Biochemist: An aspartate on one of the target's helices sits ringed by basic and aromatic side chains from our nanobody. The target is a GIY-YIG domain-containing protein from a Dehalococcoidia bacterium, possibly just one domain of it.

Target sequence: MAKLRDTWLYELKDSNRIVYLGISNDPDDRVIQHRNAGKRFTHANVKSVALTRESAERREKEEIQRYQRQHGGRSPKYNRAKTY

Starting nanobody: EVQLVESGGGLVQPGGSLRLSCAASGVTFSNNVMGWFRQAPGKGREFVATHRLKGNTARTNYADSVKGRFTISRDNAGNSVYLQMNSLRAEDTAVYYCLFEGSSGGIYREYIAYWGQGTQVTVSS

Computed backbone of the complex, before any changes:
């Protein structure tokens, strides 16, 4: 199962701002979990095809680093604290 | 465009009951979540209950503060969501907002949230 492609990169957005970047094997459910936990966002997008867990973890790190380069080193709003 | 119409709010004594309704029109998403969030004066909007519809499968979730007292349900067509609120307490006083969150199909799914204008629930003696 190490090569199973069951993980997607996704983002949460508040209007035009990315407020969270993450990975999940069930984005449908994870997006609702974020909203129920009190995160505020207007919409969310899946940003990848299905990836292996390892590839998705690399993409997540790369996308957060890209965001940081564009925003003075800061992470997206909901990536700055504990991940849950 | 999705439009949401809430109804059923009002003034009720502690221990009473109310039933909230939310009707969605303009629905274009087959997989969706409908539910209720509430906002008391001076506080943030908080989760109350959600009902996820995916094909013939349904999942409900409740905030701990309302479990056993509130029940979320849908009509057979799935276009309306209801919140039966029993054993109401003063701390349930809030504006209750209906949520519709649809997801597109395909490889790059998009999840879009729509909110109603809210209905006031006041629990007071």
């Amino acid at each position: 199962m190490a090569k199973l492609r069951d993980t997607w990169l996704y983002e949460l957005k508040d209007s035009n701002r990315i407020v969270y970047l993450g990975i999940s094997n069930d984005p449908d459910d994870r997006v609702i979990q974020h909203r129920n936990a009190g995160k505020r966002f207007t919409h969310a997008n899946v940003k990848s095809v299905a990836l292996t867990r390892e590839s998705a973890e690399r993409r997540e790190k790369e996308e957060i680093q890209r965001y940081q380069r564009q925003h003075g080193g800061r992470s997206p709003k909901y990536n700055r604290a504990k991940t849950y | 465009e999705v439009q949401l119409v809430e109804s059923g709010g009002g003034l009720v004594q502690p221990g009473g009951s109310l039933r909230l309704s939310c009707a969605a029109s303009g629905v274009t998403f087959s997989n969706n979540v409908m539910g209720w969030f509430r906002q008391a004066p001076g506080k943030g909007r908080e989760f109350v209950a959600t009902h996820r519809l995916k094909g013939n499968t349904a999942r409900t979730n409740y905030a701990d503060s309302v479990k056993g007292r509130f029940t979320i349900s849908r009509d057979n067509a799935g276009n309306s969501v209801y919140l039966q609120m029993n054993s109401l307490r003063a701390e349930d006083t809030a504006v209750y907002y209906c949520l519709f969150e649809g997801s597109s199909g395909g490889i790059y799914r998009e999840y879009i949230a729509y909110w109603g204008q809210g209905t006031q629930v006041t629990v007071s003696s």

Numbering runs sequentially along each chain, with no antibody scheme. What surrounds that aspartate?

Structural biologist: It is D28, on a helix with the target's D29, V31, I32, R35 and N36. The nanobody's CDR2 and framework meet this helix, while CDR3 also follows the target's strand and loop from T42 to V49. Every structure and outcome here is computed, with nothing measured in a lab.

Biochemist: What do R52->V in CDR2 and S103->R in CDR3 do?

Structural biologist: Computed binding goes up, and this mutant becomes the parent sequence. Position 52 trades salt bridges with the target's D28 and D29 for nonpolar contact with I32. Unlike the serine, R103 reaches the target, lying against D28 and I32 and hydrogen-bonding to the D28 backbone. Binder T50 loses its hydrogen bond to target N36. Either mutation could explain the gain.

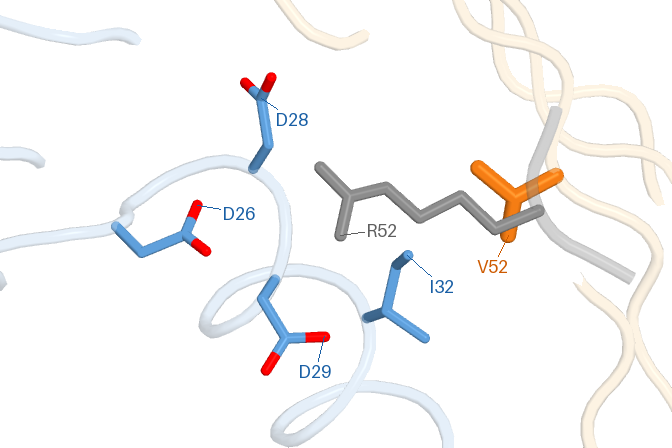
R52->V near target D28, D29 and I32, with the old side chain gray, the new one orange and target residues blue. Only one of the repeated predictions is pictured each time, with dashes for its possible hydrogen bonds; only those that persist from model to model count as bonds in the text.

Biochemist: And Y108->E with A113->L, both in CDR3?

Structural biologist: The pair is predicted to destabilize the complex severely. In the parent sequence, Y108 rests on the target's K47 and S48, and A113 pairs backbones with T42. The mutant cannot be placed reliably, so the cause is unclear.

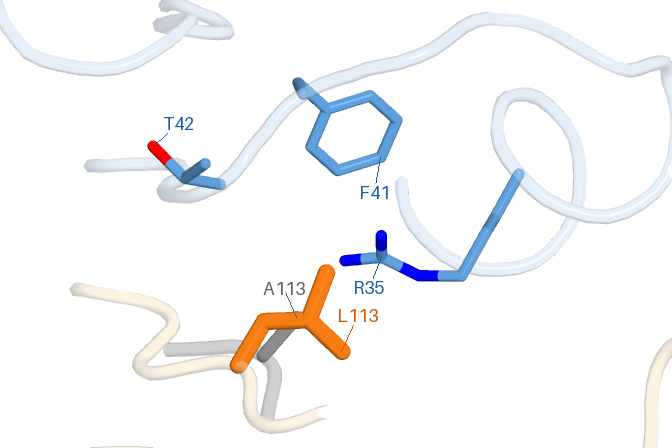
A113->L overlaid on the earlier pose, near target R35, F41 and T42.

Biochemist: How about V52->M with Y108->N?

Structural biologist: Computed binding goes down. M52 gives up the target's I32 and only grazes D28 and D29, while N108 lets go of K47 and S48. Either loss could contribute.

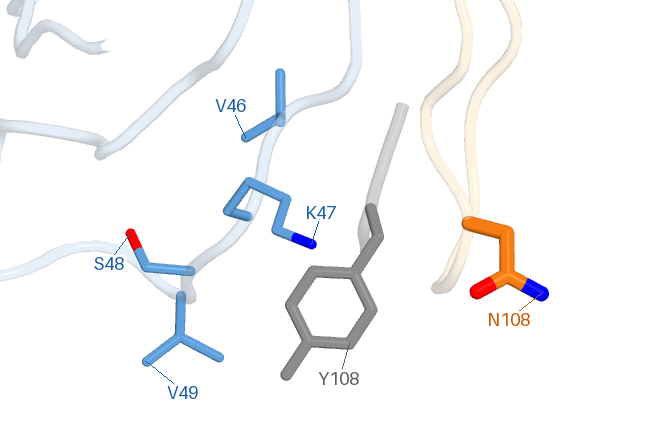
Y108->N beside target V46 through V49.

Biochemist: What comes of R109->G and Y111->I in CDR3?

Structural biologist: They are expected to reduce affinity sharply. Glycine loses the arginine's salt bridge to target D28 and its contacts with V46. I111 still pairs with the target's A44 backbone, but loses P27, V46 and the hydrogen bond to D28. New salt bridges from binder K54 and R103 apparently cannot compensate.

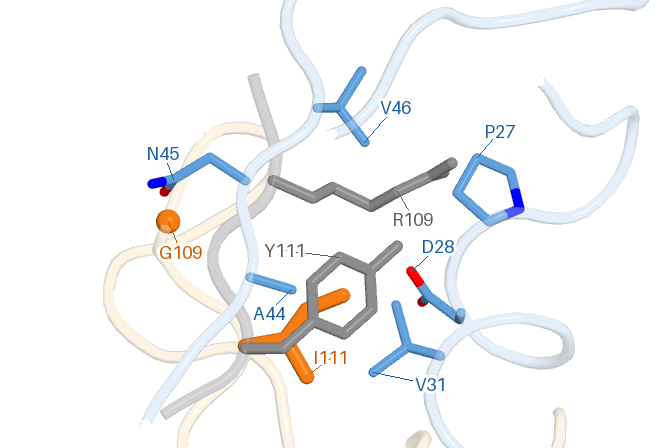
Y111->I and R109->G near target P27, D28, V31, A44 and V46.

Biochemist: Suppose we combine E110->K, Y111->F and I112->T.

Structural biologist: That is predicted to stabilize the complex, and all three carry forward. K110 and T112 settle against the target's H43, where their predecessors hardly engaged the strand. F111 keeps the target's D28, V31 and A44, though not P27 or V46. Its hydrogen bond to D28 is gone, so the hydroxyl seems dispensable here.

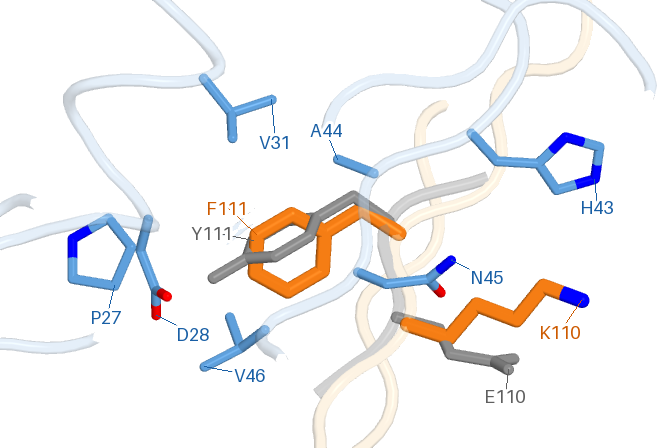
Y111->F and E110->K near target D28, V31, H43 and A44.

Biochemist: What about T50->S in CDR2, with Y108->W and R109->Y?

Structural biologist: Computed binding falls steeply. S50 skims the target's N36, and W108 keeps K47 and S48. Y109 holds V46 but replaces the D28 salt bridge with a neutral hydrogen bond. Binder K54 loses its own bridge to D28, although R103 gains one while leaving I32. Less positive charge near the aspartate may be part of the cost.

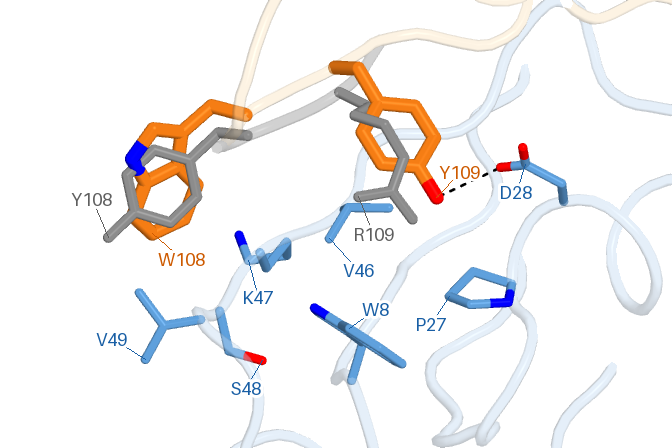
R109->Y and Y108->W near target D28, V46, K47 and S48.

Biochemist: And the smaller side chains of I107->V and Y108->A?

Structural biologist: Expect a large reduction in affinity. I107 only brushed the target's S48 and V49, while Y108 lay against K47 and S48. Neither replacement keeps a lasting contact, so CDR3 may lose support along this loop.

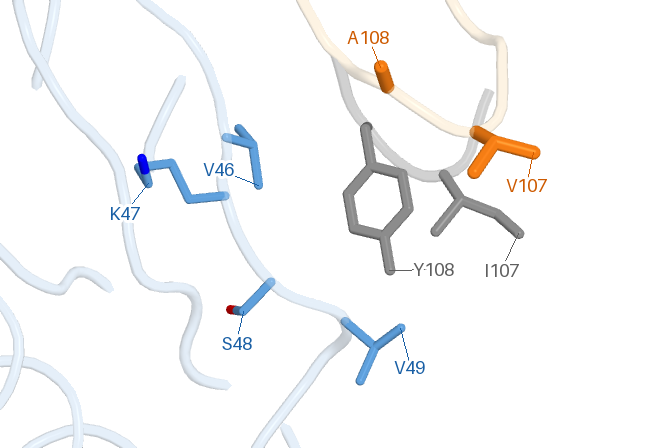
Y108->A and I107->V beside target V46 through V49.

Biochemist: How does V52->Y fare with G105->S?

Structural biologist: It is expected to enhance affinity, giving a new parent sequence. Y52 stays on the target's I32, perhaps covering it more fully. Binder T50 regains its hydrogen bond to target N36, and binder I107 meets target V49. Position 105 has no persistent contact either way, though serine might restrain CDR3.

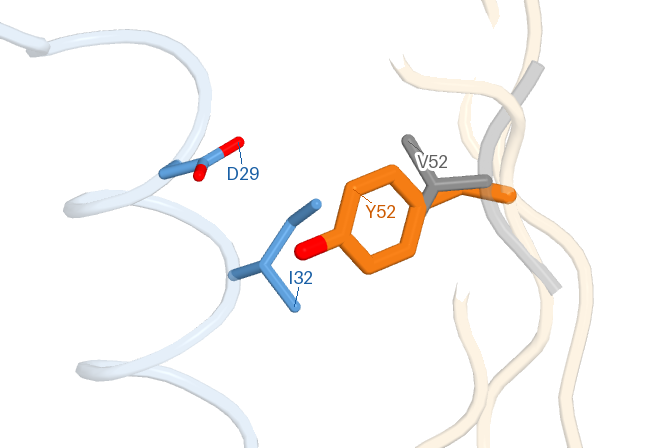
V52->Y near target D29 and I32.

Biochemist: What happens with K54->H in CDR2 and E101->D in CDR3?

Structural biologist: Computed binding drops substantially. K54 by now bridges the target's D26 and D29, and the shorter, mostly neutral histidine reaches neither. D101 preserves the salt bridge to target R35, while binder R103 slips off I32. The lost lysine is a plausible cause, but it isn't isolated.

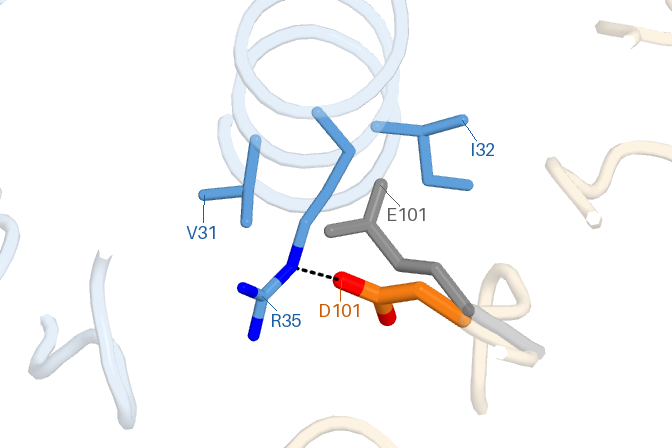
E101->D near target V31, I32 and R35, with the old binder overlaid on the new pose.

Biochemist: And Y108->L with F111->V?

Structural biologist: The prediction is a strongly destabilized complex. L108 retains the target's K47 and S48. V111 keeps A44 but no longer reaches D28 or V31, suggesting that valine is too small to span strand and helix.

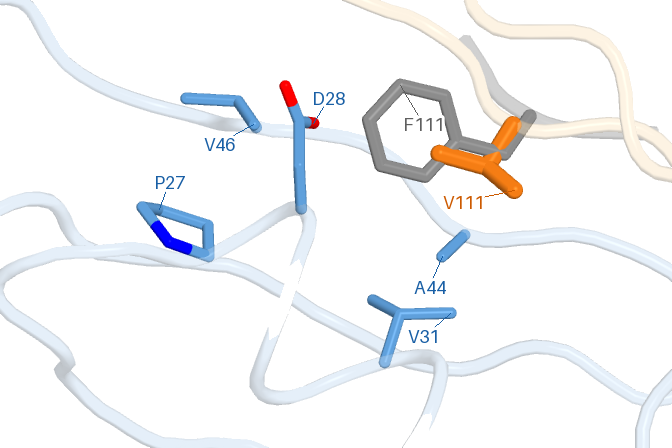
F111->V near target D28, V31 and A44.

Biochemist: What do you get from Y52->W and K110->E?

Structural biologist: Computed binding goes down markedly. W52 keeps the target's I32 and adds D29, but E110 leaves H43, and binder I107 leaves V49. An extra negative charge may suit this aspartate-rich site poorly, though tryptophan's bulk could also matter.

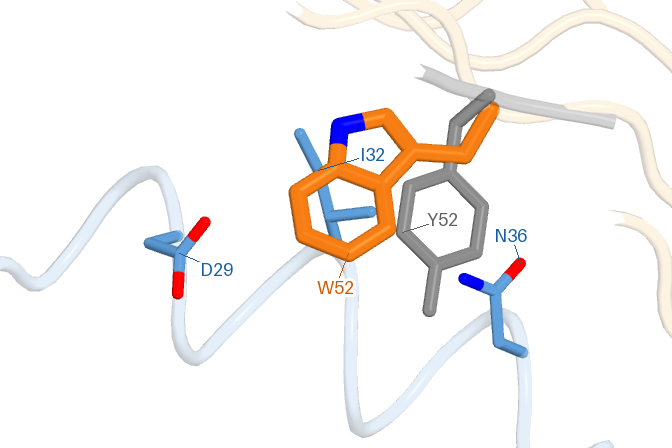
Y52->W near target D29, I32 and N36, with the old binder overlaid on the new pose.

Biochemist: How about I107->L with Y108->K?

Structural biologist: Predicted affinity is essentially unchanged, and the parent sequence stays. Both positions disengage from the target's K47 to V49 loop, while binder Y52 gains a hydrogen bond to target D29. So those loop contacts are not indispensable, and their loss alone cannot explain the earlier drops.

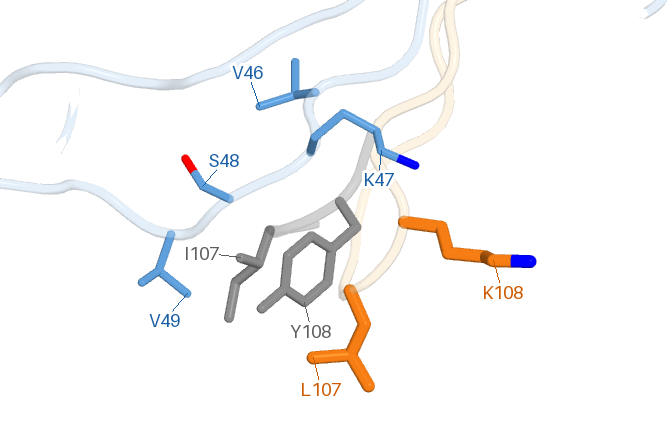
Y108->K and I107->L beside target V46 through V49.

Biochemist: Take T50->L, R103->L and K110->Y together.

Structural biologist: They are expected to reduce affinity greatly. The original side chains meet the target's N36, D28 and I32, and H43, respectively. The mutations remove a small hydrogen-bonding residue and two positive charges, but with no trustworthy pose, the new contacts are unknown.

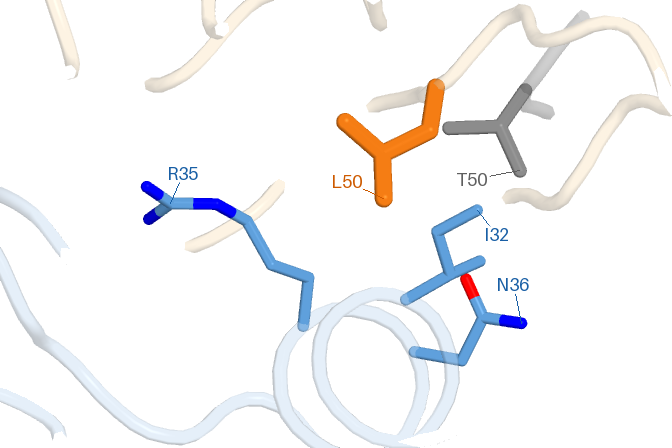
T50->L near target I32, R35 and N36.

Biochemist: And K54->T, L99->F and R103->K?

Structural biologist: Computed binding suffers a large fall. T54 loses the target's D26 and D29. K103 forms a salt bridge with D28 but gives up its backbone and I32. F99 stays against target R35, while the framework's W115 loses it. Losing K54 again accompanies a drop, though never on its own.

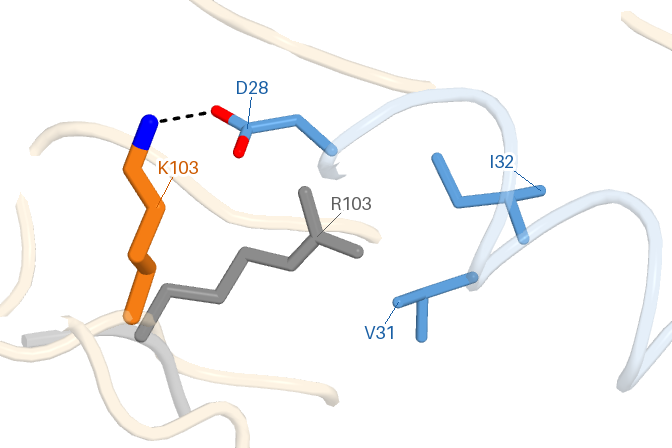
R103->K near target D28, V31 and I32.

Biochemist: What of V33->I in CDR1 with R109->L?

Structural biologist: That mutant is predicted to destabilize the complex heavily. Binder V33 normally touches target I32, and R109 links D28 with V46. Leucine cannot form a salt bridge, but the placement is too uncertain to show what gives way.

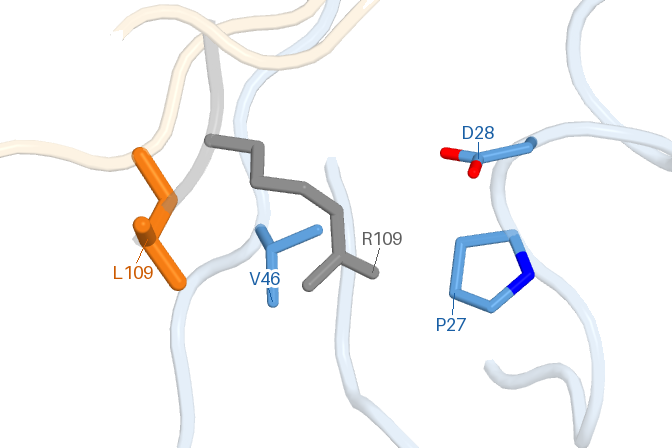
R109->L near target P27, D28 and V46.

Biochemist: And I107->L with R109->Q?

Structural biologist: Computed binding declines. L107 keeps the target's V49. Q109 retains backbone pairing with V46, but loses the packing there and the D28 salt bridge. Binder Y52 and R103 make new bonds to D28, while R103 leaves I32 and W115 leaves R35. Since I107->L was tolerated alongside Y108->K, the missing arginine is the likelier cause.

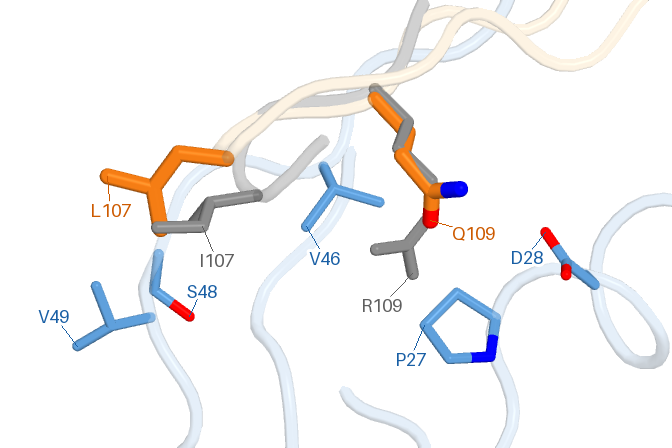
R109->Q and I107->L near target D28, V46 and V49.

Biochemist: What follows from T50->I and F111->I?

Structural biologist: Affinity is expected to be much reduced. I50 swaps the hydrogen bond to target N36 for contact with I32, from which binder R103 withdraws. I111 holds the target's V31 and A44 but loses D28. A branched side chain may fill this space less well than a flat ring.

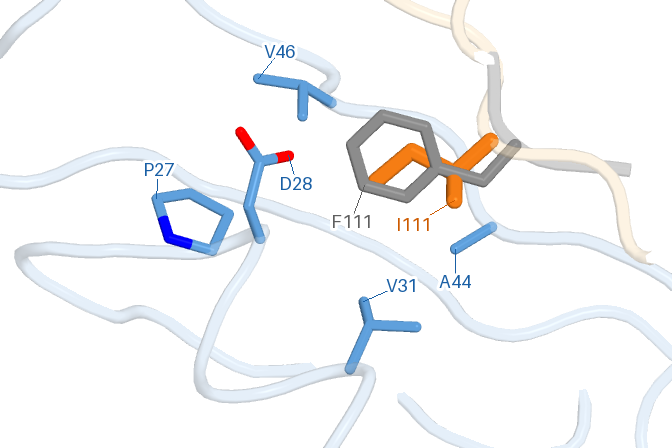
F111->I near target D28, V31 and A44.

Biochemist: How do Y52->V, Y108->L and A113->L combine?

Structural biologist: Computed binding goes far down. All three keep their target partners, and L113 adds R35. However, binder W115 loses R35, possibly crowded by that leucine, and binder T50 loses N36. The contacts only partly explain so large a drop.

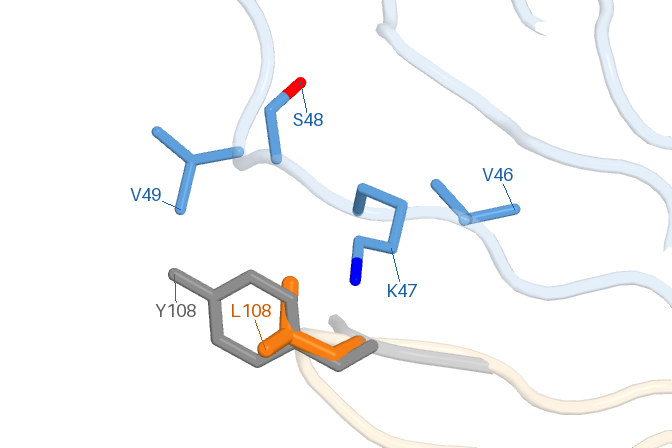
Y108->L beside target V46 through V49.

Biochemist: And R103->I with R109->S?

Structural biologist: A major destabilization is predicted, with no dependable pose. Both arginines meet the target's D28 in the parent sequence, and neither replacement offers their charge or reach, which may be why.

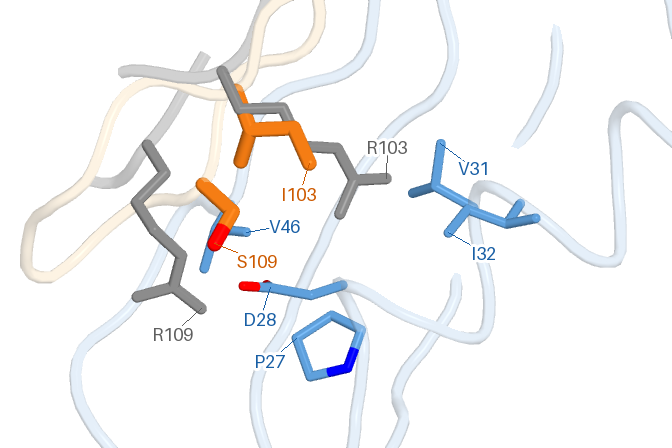
R109->S and R103->I overlaid on the earlier pose, near target D28, I32 and V46.

Biochemist: Which design comes out best overall?

Structural biologist: The one carrying R52->Y, S103->R, G105->S, E110->K, Y111->F and I112->T. Its modelled interface is confident, and its computed binding is far above the start.

Final nanobody: EVQLVESGGGLVQPGGSLRLSCAASGVTFSNNVMGWFRQAPGKGREFVATHYLKGNTARTNYADSVKGRFTISRDNAGNSVYLQMNSLRAEDTAVYYCLFEGRSSGIYRKFTAYWGQGTQVTVSS

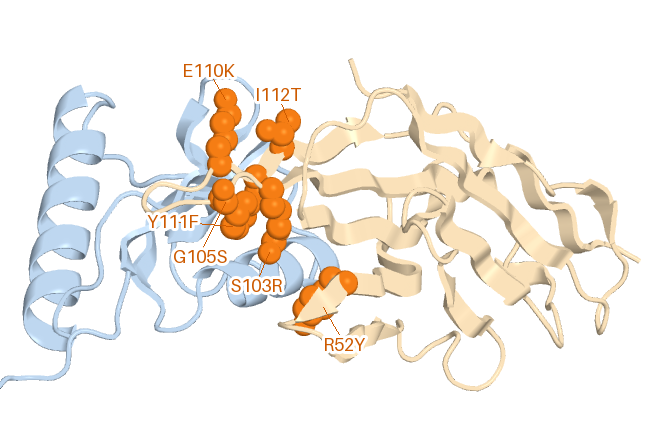
The final complex, with the target pale blue, the binder pale orange and side chains that differ from the start as orange spheres.

Biochemist: So what does this target want from a binder?

Structural biologist: The predictions favor long, positive side chains around its D26, D28 and D29, supplied by the binder's K54, R103 and R109. They favor nonpolar cover for target I32, from binder V33 and Y52, and a small hydrogen-bonding residue, T50, facing N36. Target R35 takes an acidic partner, E101, surrounded by the binder's F37, L99 and W115.

Along the target's strand, CDR3 pairs backbones with T42, A44 and V46. There the predictions favor an aromatic ring at binder position 111, reaching across to target V31 and D28, and lysine at 110 against H43. Binder positions 107 and 108 are less clear: isoleucine and tyrosine serve, and leucine with lysine does about as well.

Because mutations always came in groups, each preference is an inference. Still, the predictions argue against removing the basic residues at binder positions 54, 103 and 109, putting glutamate at 110, enlarging 50 or 113 with a nonpolar side chain, or replacing the ring at 111 with a branched one.